User: The target is a DUF6673 domain-containing protein from Clostridia, and the binder is a nanobody.

Target: MMKDDLTIWHIHGLELPLDIEEADTVEKYEAALAQLEQDVPEDKSAGAAAYIRAYCKAFRTFYDTLFGEGTAEQIFSGIPDHARRYTAVYGEFLTFVAKQAAQSQAESMQLKKKYLPKGGRR

Starting nanobody: QVQLVESGGGMVQPGGSLRLSCAASGFDFSKYNFSWVRRAPGKGPEWVSTIASDGGTKNYADSVKGRFTISRDNAKNTLYLQMNSLKPEDTALYYCAAQPNASLLYHWGQGTQVTVSS

Predicted starting complex, target first:
């Protein structure tokens, strides 16, 4: 199906599969996102360097959970612990998911029109 | 209940501007990522832009970079898309999409129509 290339995240020369319509994938993704939210530091009380290291580590754990151990090392090869560079990669990830979700929503609407005529009519 | 209502669409000449709004209710706006997605007649959905919950991480489709600006106002629970230098190719139904930080459960508005023609 022409949607299959939307389930592959292309980042820094890698091809990382994640299909938001698979239940096991959805469960893993949602657990990883919840863990990321817990792991990202709330404040800088331990100092700026410690904050940056914890911030970057939280994202490395996120990608390794989703795509397998060692994935973050490949994504960030040659990139130091740097908050804005890590945030930019996360922005690319959010873009990848949004594109897939847009296609999934369009297909769902088309199926509902075809399969469930007159929803809400008496 | 989660509700997303888009507005600000309309008819405009090429080169014109429009500002789309998406008013959100029923959830903690600050914990969501948002996207704009558009669908032109006879075409599949096209992702336009995404803004992360931190409000500073923004991404744009190449076709709109430099012309469109995504923004959010957490105090007003409203997402915006400022569209400048509009082209006929921008004609589409524009949808607001909301994604909780920790979920794949996207919520969608009904869309607002943008028509760019002479």
């Amino acid at each position: 199906m022409m949607k299959d290339d939307l389930t592959i995240w292309h980042i820094h020369g890698l091809e990382l599969p994640l299909d938001i319509e698979e239940a096991d994938t959805v469960e893993k993704y949602e657990a990883a996102l919840a863990q990321l939210e817990q792991d990202v530091p709330e404040d800088k009380s331990a100092g700026a360097a410690a904050y940056i290291r914890a911030y970057c580590k939280a994202f490395r754990t996120f990608y390794d959970t989703l795509f397998g151990e060692g994935t973050a090392e490949q994504i960030f090869s040659g990139i130091p612990d740097h908050a804005r560079r890590y945030t930019a990669v996360y922005g690319e990830f959010l873009t990848f998911v949004a594109k897939q979700a847009a296609q999934s929503q369009a297909e769902s609407m088309q199926l509902k029109k075809k399969y469930l005529p007159k929803g809400g009519r008496r | 209940q989660v509700q997303l209502v888009e507005s600000g669409g309309g008819m405009v000449q090429p080169g014109g501007s429009l500002r789309l709004s998406c008013a959100a209710s029923g959830f903690d706006f600050s914990k969501y990522n948002f996207s704009w997605v558009r669908r032109a007649p006879g075409k599949g959905p096209e992702w336009v832009s995404t803004i992360a919950s931190d409000g500073g991480t923004k991404n744009y489709a190449d076709s709109v970079k430099g012309r469109f600006t995504i923004s959010r106002d957490n105090a007003k629970n409203t997402l915006y898309l400022q569209m400048n230098s509009l082209k006929p190719e921008d004609t589409a139904l524009y949808y607001c999409a909301a994604q909780p930080n920790a979920s794949l459960l996207y919520h969608w508005g009904q869309g607002t129509q943008v028509t760019v023609s002479s």

What is the site like?

Advisor: It is mostly helical, mixing nonpolar side chains with glutamates, largely across target Val26 to Glu37 and Thr87 to Ala106. Every structure and binding verdict here is predicted, not measured. Numbering is sequential along each chain, with no antibody scheme.

User: The first trial is T57E+N101F+A102L+S103D. Binder Thr57 and Ala102 rest on target Thr87 and Ala34, Asn101 makes little contact, and Ser103 hydrogen-bonds to target Glu30. How would it fare?

Advisor: Likely far worse than the start, which remains the running best. No reliable pose emerges. Asp103 may repel target Glu30, but no mutation is isolated.

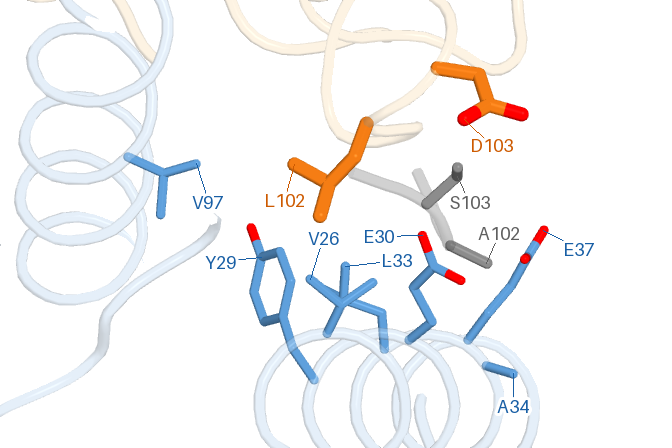
A102L and S103D overlaid on the earlier pose near target Glu30 and Ala34, with old side chains gray, new ones orange and target residues blue. These views use one predicted model apiece and draw its polar contacts as dashes; the description keeps to bonds found in a majority of the models.

User: Binder Ser35 grazes target Ala98, and Leu105 target Glu30. After S35I+L105Y, does the nanobody attach better?

Advisor: No, it is predicted to attach less well. Ile35 packs against target Ala98 and Tyr105 brushes target Gln105. Contacts form farther along that helix while others with target Leu94, Val97 and Ala101 disappear, perhaps a poor trade.

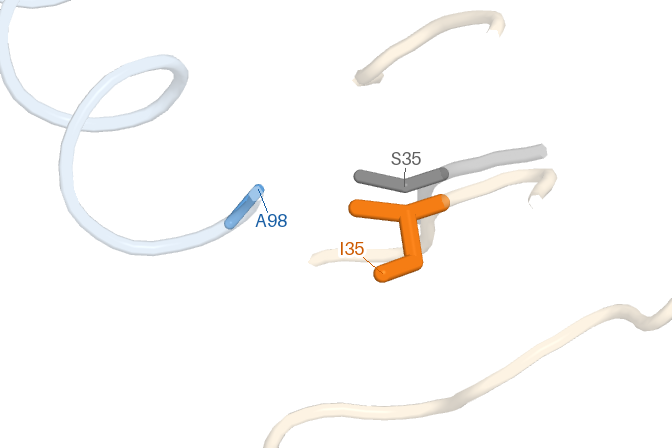
S35I beside target Ala98.

User: Binder Leu104 nestles against target Ile20, Val26 and Tyr29, and Tyr106 against target Val97 and Ala101. Is N101W+S103V+L104R+Y106M tighter or looser?

Advisor: Far looser in the prediction, with no dependable pose. Arginine's charge may not suit leucine's nonpolar patch, though any of the four could contribute.

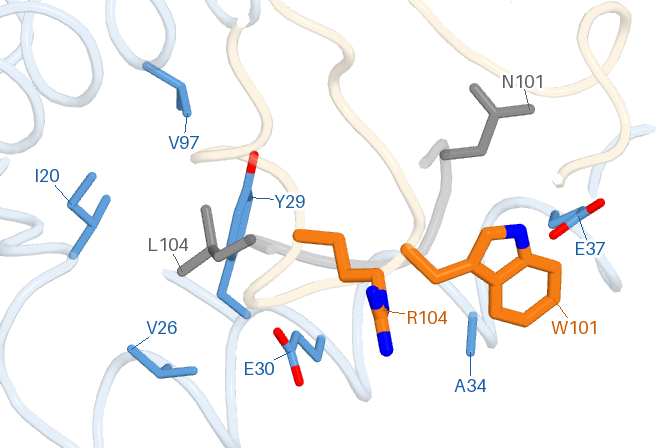
L104R and N101W overlaid on the earlier pose near target Val26, Tyr29 and Glu37.

User: Binder Asn101 only skims target Leu33 and Glu37. How does N101R affect the favorability of binding?

Advisor: Predicted favorability goes up, making this the running best. Arg101 forms a salt bridge with target Glu37 and a backbone hydrogen bond to target Tyr29. Pairing opposite charges probably outweighs the contacts lost with target Ala34 and Glu30.

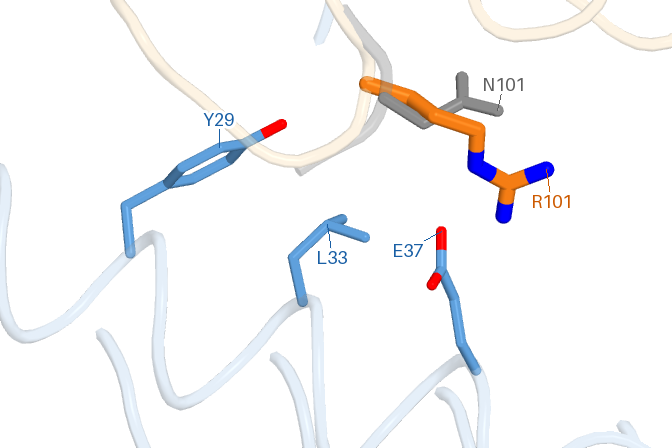
N101R with target Tyr29, Leu33 and Glu37.

User: Could T57Y+R101M, replacing the binder's partners for target Thr87 and Glu37, give a tighter hold?

Advisor: No, a much looser one is expected. Tyr57 hydrogen-bonds to target Gly91, Glu92 and Thr95, but neutral Met101 makes only glancing contacts. Losing the salt bridge plausibly costs more than those bonds return.

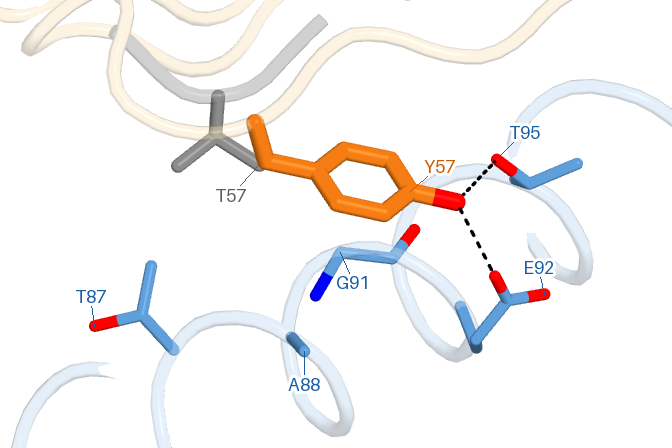
T57Y with target Gly91, Glu92 and Thr95.

User: Binder Ala102 now lightly touches target Tyr29, Glu30 and Leu33. How would A102H fare?

Advisor: Likely worse than the running best. Histidine gains no firm contact, and binder Arg101 loses its backbone hydrogen bond, so the ring may unsettle the CDR3 loop without compensation.

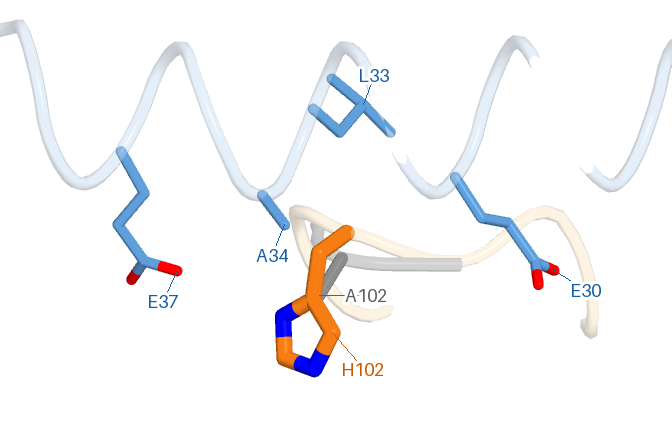
A102H near target Glu30, Leu33 and Glu37.

User: Binder Asn59 lies against target Gly91, and Leu104 in its nonpolar patch. Does N59G+L104Y attach better?

Advisor: No, far less well, by prediction. The pose shifts, Gly59 merely grazes target Thr95, and Tyr104 keeps target Val26 but loses Ile20 and Tyr29. The ring may fit poorly, although the glycine could also matter.

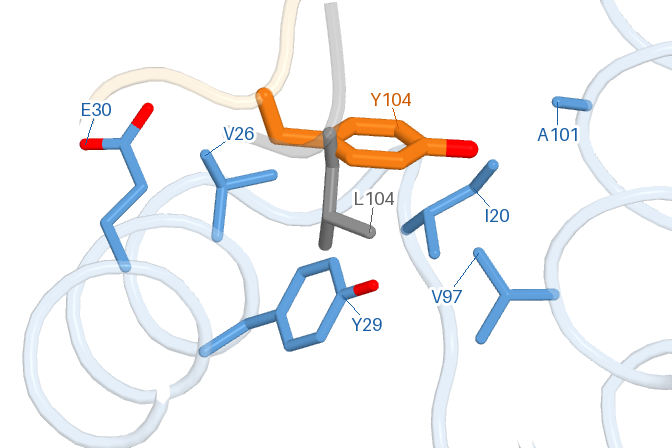
L104Y with target Ile20, Val26 and Tyr29.

User: Binder Gln99 hydrogen-bonds to target Tyr29, Ala102 and Ser103 skim that helix, and Tyr106 covers target Val97 and Ala101. Is Q99I+A102T+S103T+Y106I tighter or looser?

Advisor: Much looser, as modelled. Thr102 settles against target Glu37, but Ile99 loses the hydrogen bond and Ile106 scarcely reaches target Ala101. Either loss might contribute.

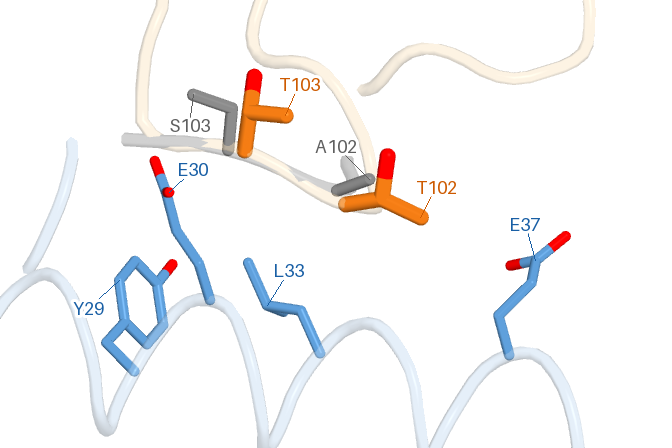
A102T and S103T near target Glu30, Leu33 and Glu37.

User: How does A102T+Y106F affect favorability, changing just that lightly engaged alanine and the tyrosine over target Val97 and Ala101?

Advisor: Computed favorability rises, and both mutations join the running best. Thr102 meets target Glu37, while Phe106 keeps the old contacts and adds target Ala98. Binder Ser103 and Leu104 regain hydrogen bonds to target Glu30. A purely nonpolar ring probably suits this surface, but the credit cannot be divided.

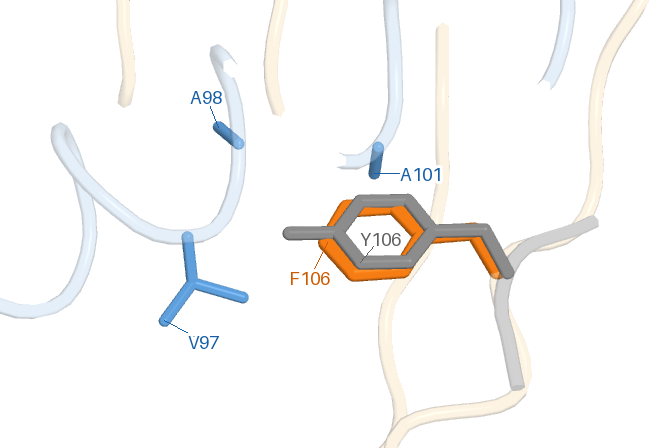
Y106F with target Val97, Ala98 and Ala101.

User: Binder Ser35 and Ala52 hardly reach target Ala98 and Leu94, while Gln99 and Ser103 hydrogen-bond to target Tyr29 and Glu30. Could S35V+A52L+Q99I+S103T tighten the hold?

Advisor: Yes, a tighter hold is predicted, and all four carry forward. Val35 meets target Ala98, Leu52 target Tyr90 and Gly91, and Ile99 target Leu94. Thr103 keeps its bond, and binder Thr50 gains one to target Thr95. Fuller nonpolar packing probably helps. With Q99I, A102T and S103T now accepted, Y106I looks the likeliest liability in their earlier combination.

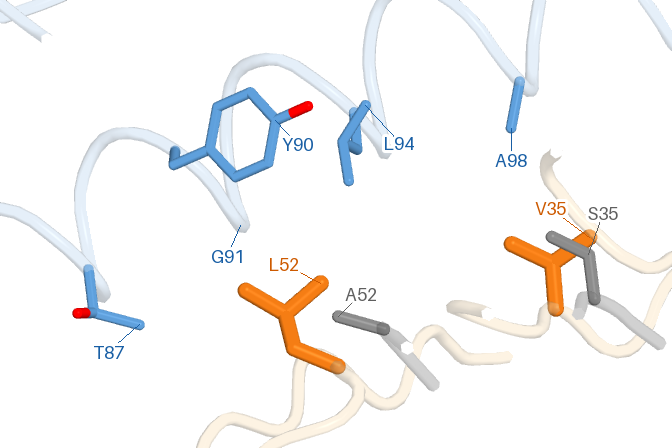
A52L and S35V with target Tyr90, Gly91 and Ala98.

User: Binder Phe106 spans target Val97, Ala98 and Ala101. How would F106G fare?

Advisor: Likely far worse than the running best. Glycine keeps no lasting contact, and this lone mutation suggests the ring is a major anchor.

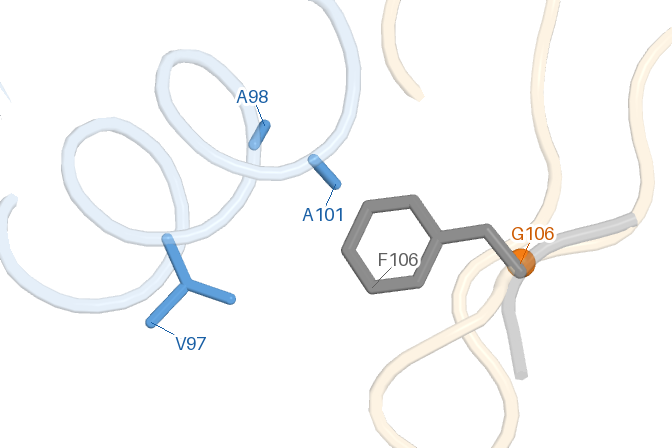
F106G with target Val97, Ala98 and Ala101.

User: Binder Leu105 just brushes target Glu30. Does L105V attach better?

Advisor: No, predicted attachment is about as before, so leucine stays. Valine makes no persistent contact, suggesting a peripheral position. Binder Thr103 loses its hydrogen bond at no apparent cost.

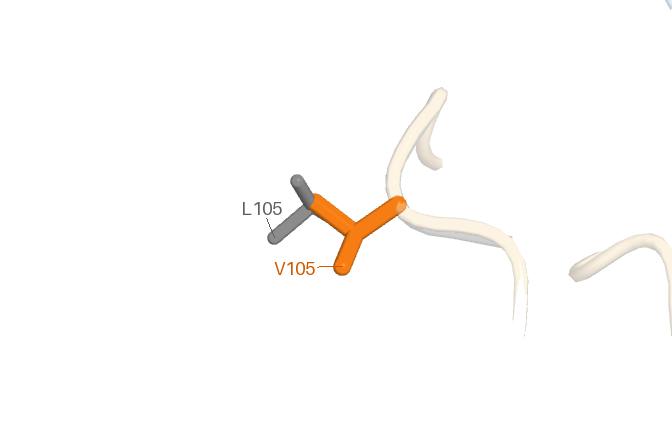
L105V, with no target residue near enough to draw.

User: Binder Gly56 has no stable target contact. Is G56Y tighter or looser?

Advisor: Neither; predicted affinity roughly matches the running best, which keeps glycine. Tyrosine only grazes target Arg84, probably too lightly to matter.

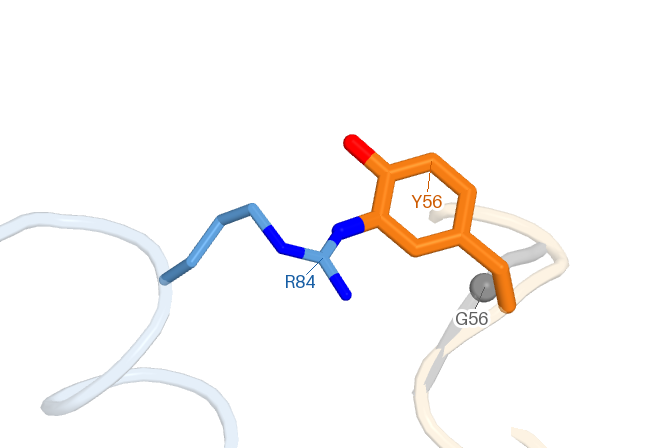
G56Y near target Arg84.

User: Binder Leu52 and Leu104 occupy their packing sites, while Arg101 and Thr102 meet target Glu37. What does L52H+R101D+T102K+L104N do to favorability?

Advisor: It drops sharply in the prediction. The pose moves, His52 disengages, Lys102 and Asn104 make only faint contacts, and Asp101 sits near target Glu37. Charge repulsion and lost nonpolar packing are both plausible causes.

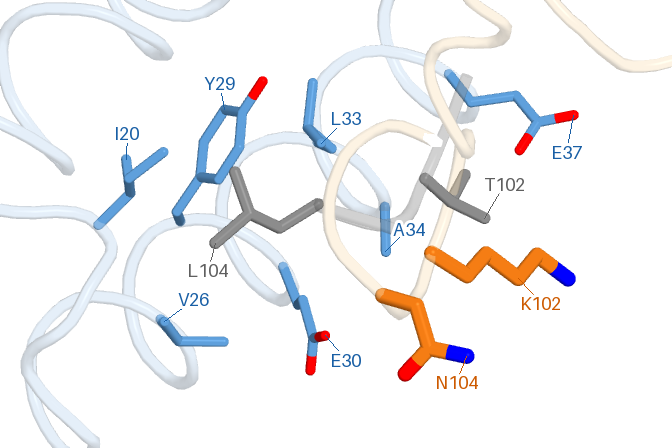
L104N and T102K near target Val26, Glu30 and Glu37.

User: Binder Thr57 rests on target Thr87, and Arg101 pairs with target Glu37. Could T57V+R101W hold tighter?

Advisor: No, the modelled hold is looser. Val57 adds target Ala88 and Trp101 leans on target Leu36, but this packing apparently cannot replace the salt bridge.

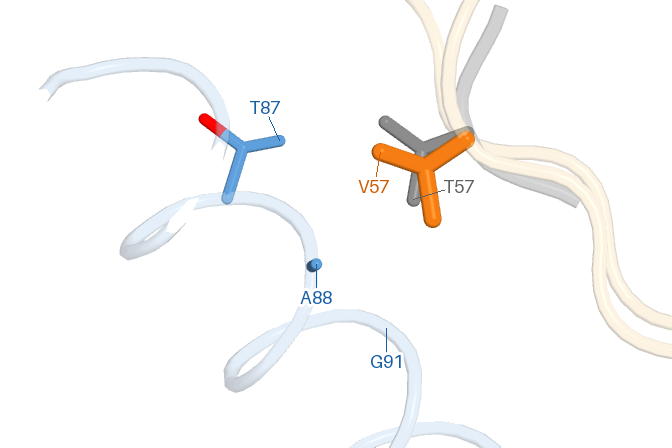
T57V with target Thr87, Ala88 and Gly91.

User: Binder Thr50 hydrogen-bonds to target Thr95. How would T50Y fare?

Advisor: Likely far worse than the running best. Tyr50 instead contacts target Gly91 and bonds to target Glu92, while binder Thr103 loses its hydrogen bond. The ring may be too bulky, though these contacts do not explain so large a drop.

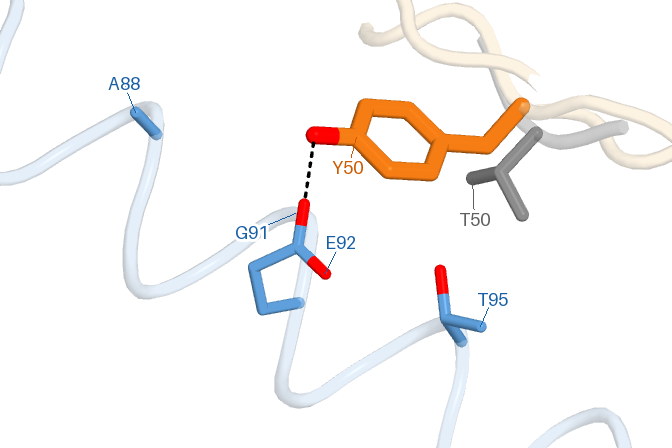
T50Y with target Gly91, Glu92 and Thr95.

User: Which design is best overall?

Advisor: The one carrying S35V+A52L+Q99I+N101R+A102T+S103T+Y106F. It is predicted to bind far better than the start, with a confidently modelled interface.

Its sequence: QVQLVESGGGMVQPGGSLRLSCAASGFDFSKYNFVWVRRAPGKGPEWVSTILSDGGTKNYADSVKGRFTISRDNAKNTLYLQMNSLKPEDTALYYCAAIPRTTLLFHWGQGTQVTVSS

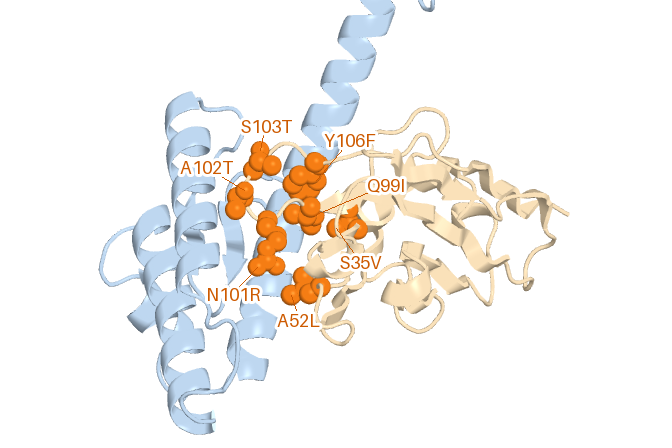
The final complex, target pale blue and binder pale orange, with side chains that differ from the start as orange spheres.

User: What does this target want from a binder?

Advisor: In CDR3, the predictions favor a positive Arg101 opposite target Glu37, an aromatic Phe106 over target Val97, Ala98 and Ala101, and, judging from combined mutations, an aliphatic Leu104 against target Ile20, Val26 and Tyr29.

Around these, they favor the binder's nonpolar Val35, Leu52 and Ile99 as a group, with compact threonines at 50, 102 and 103. Framework Val37, Pro45, Trp47 and Trp108 also line the interface, but are never varied.

They argue against acidic side chains facing the target's glutamates, charged or polar replacements for binder Leu104, rings at binder positions 50 and 102, and giving up either the salt bridge at 101 or the ring at 106.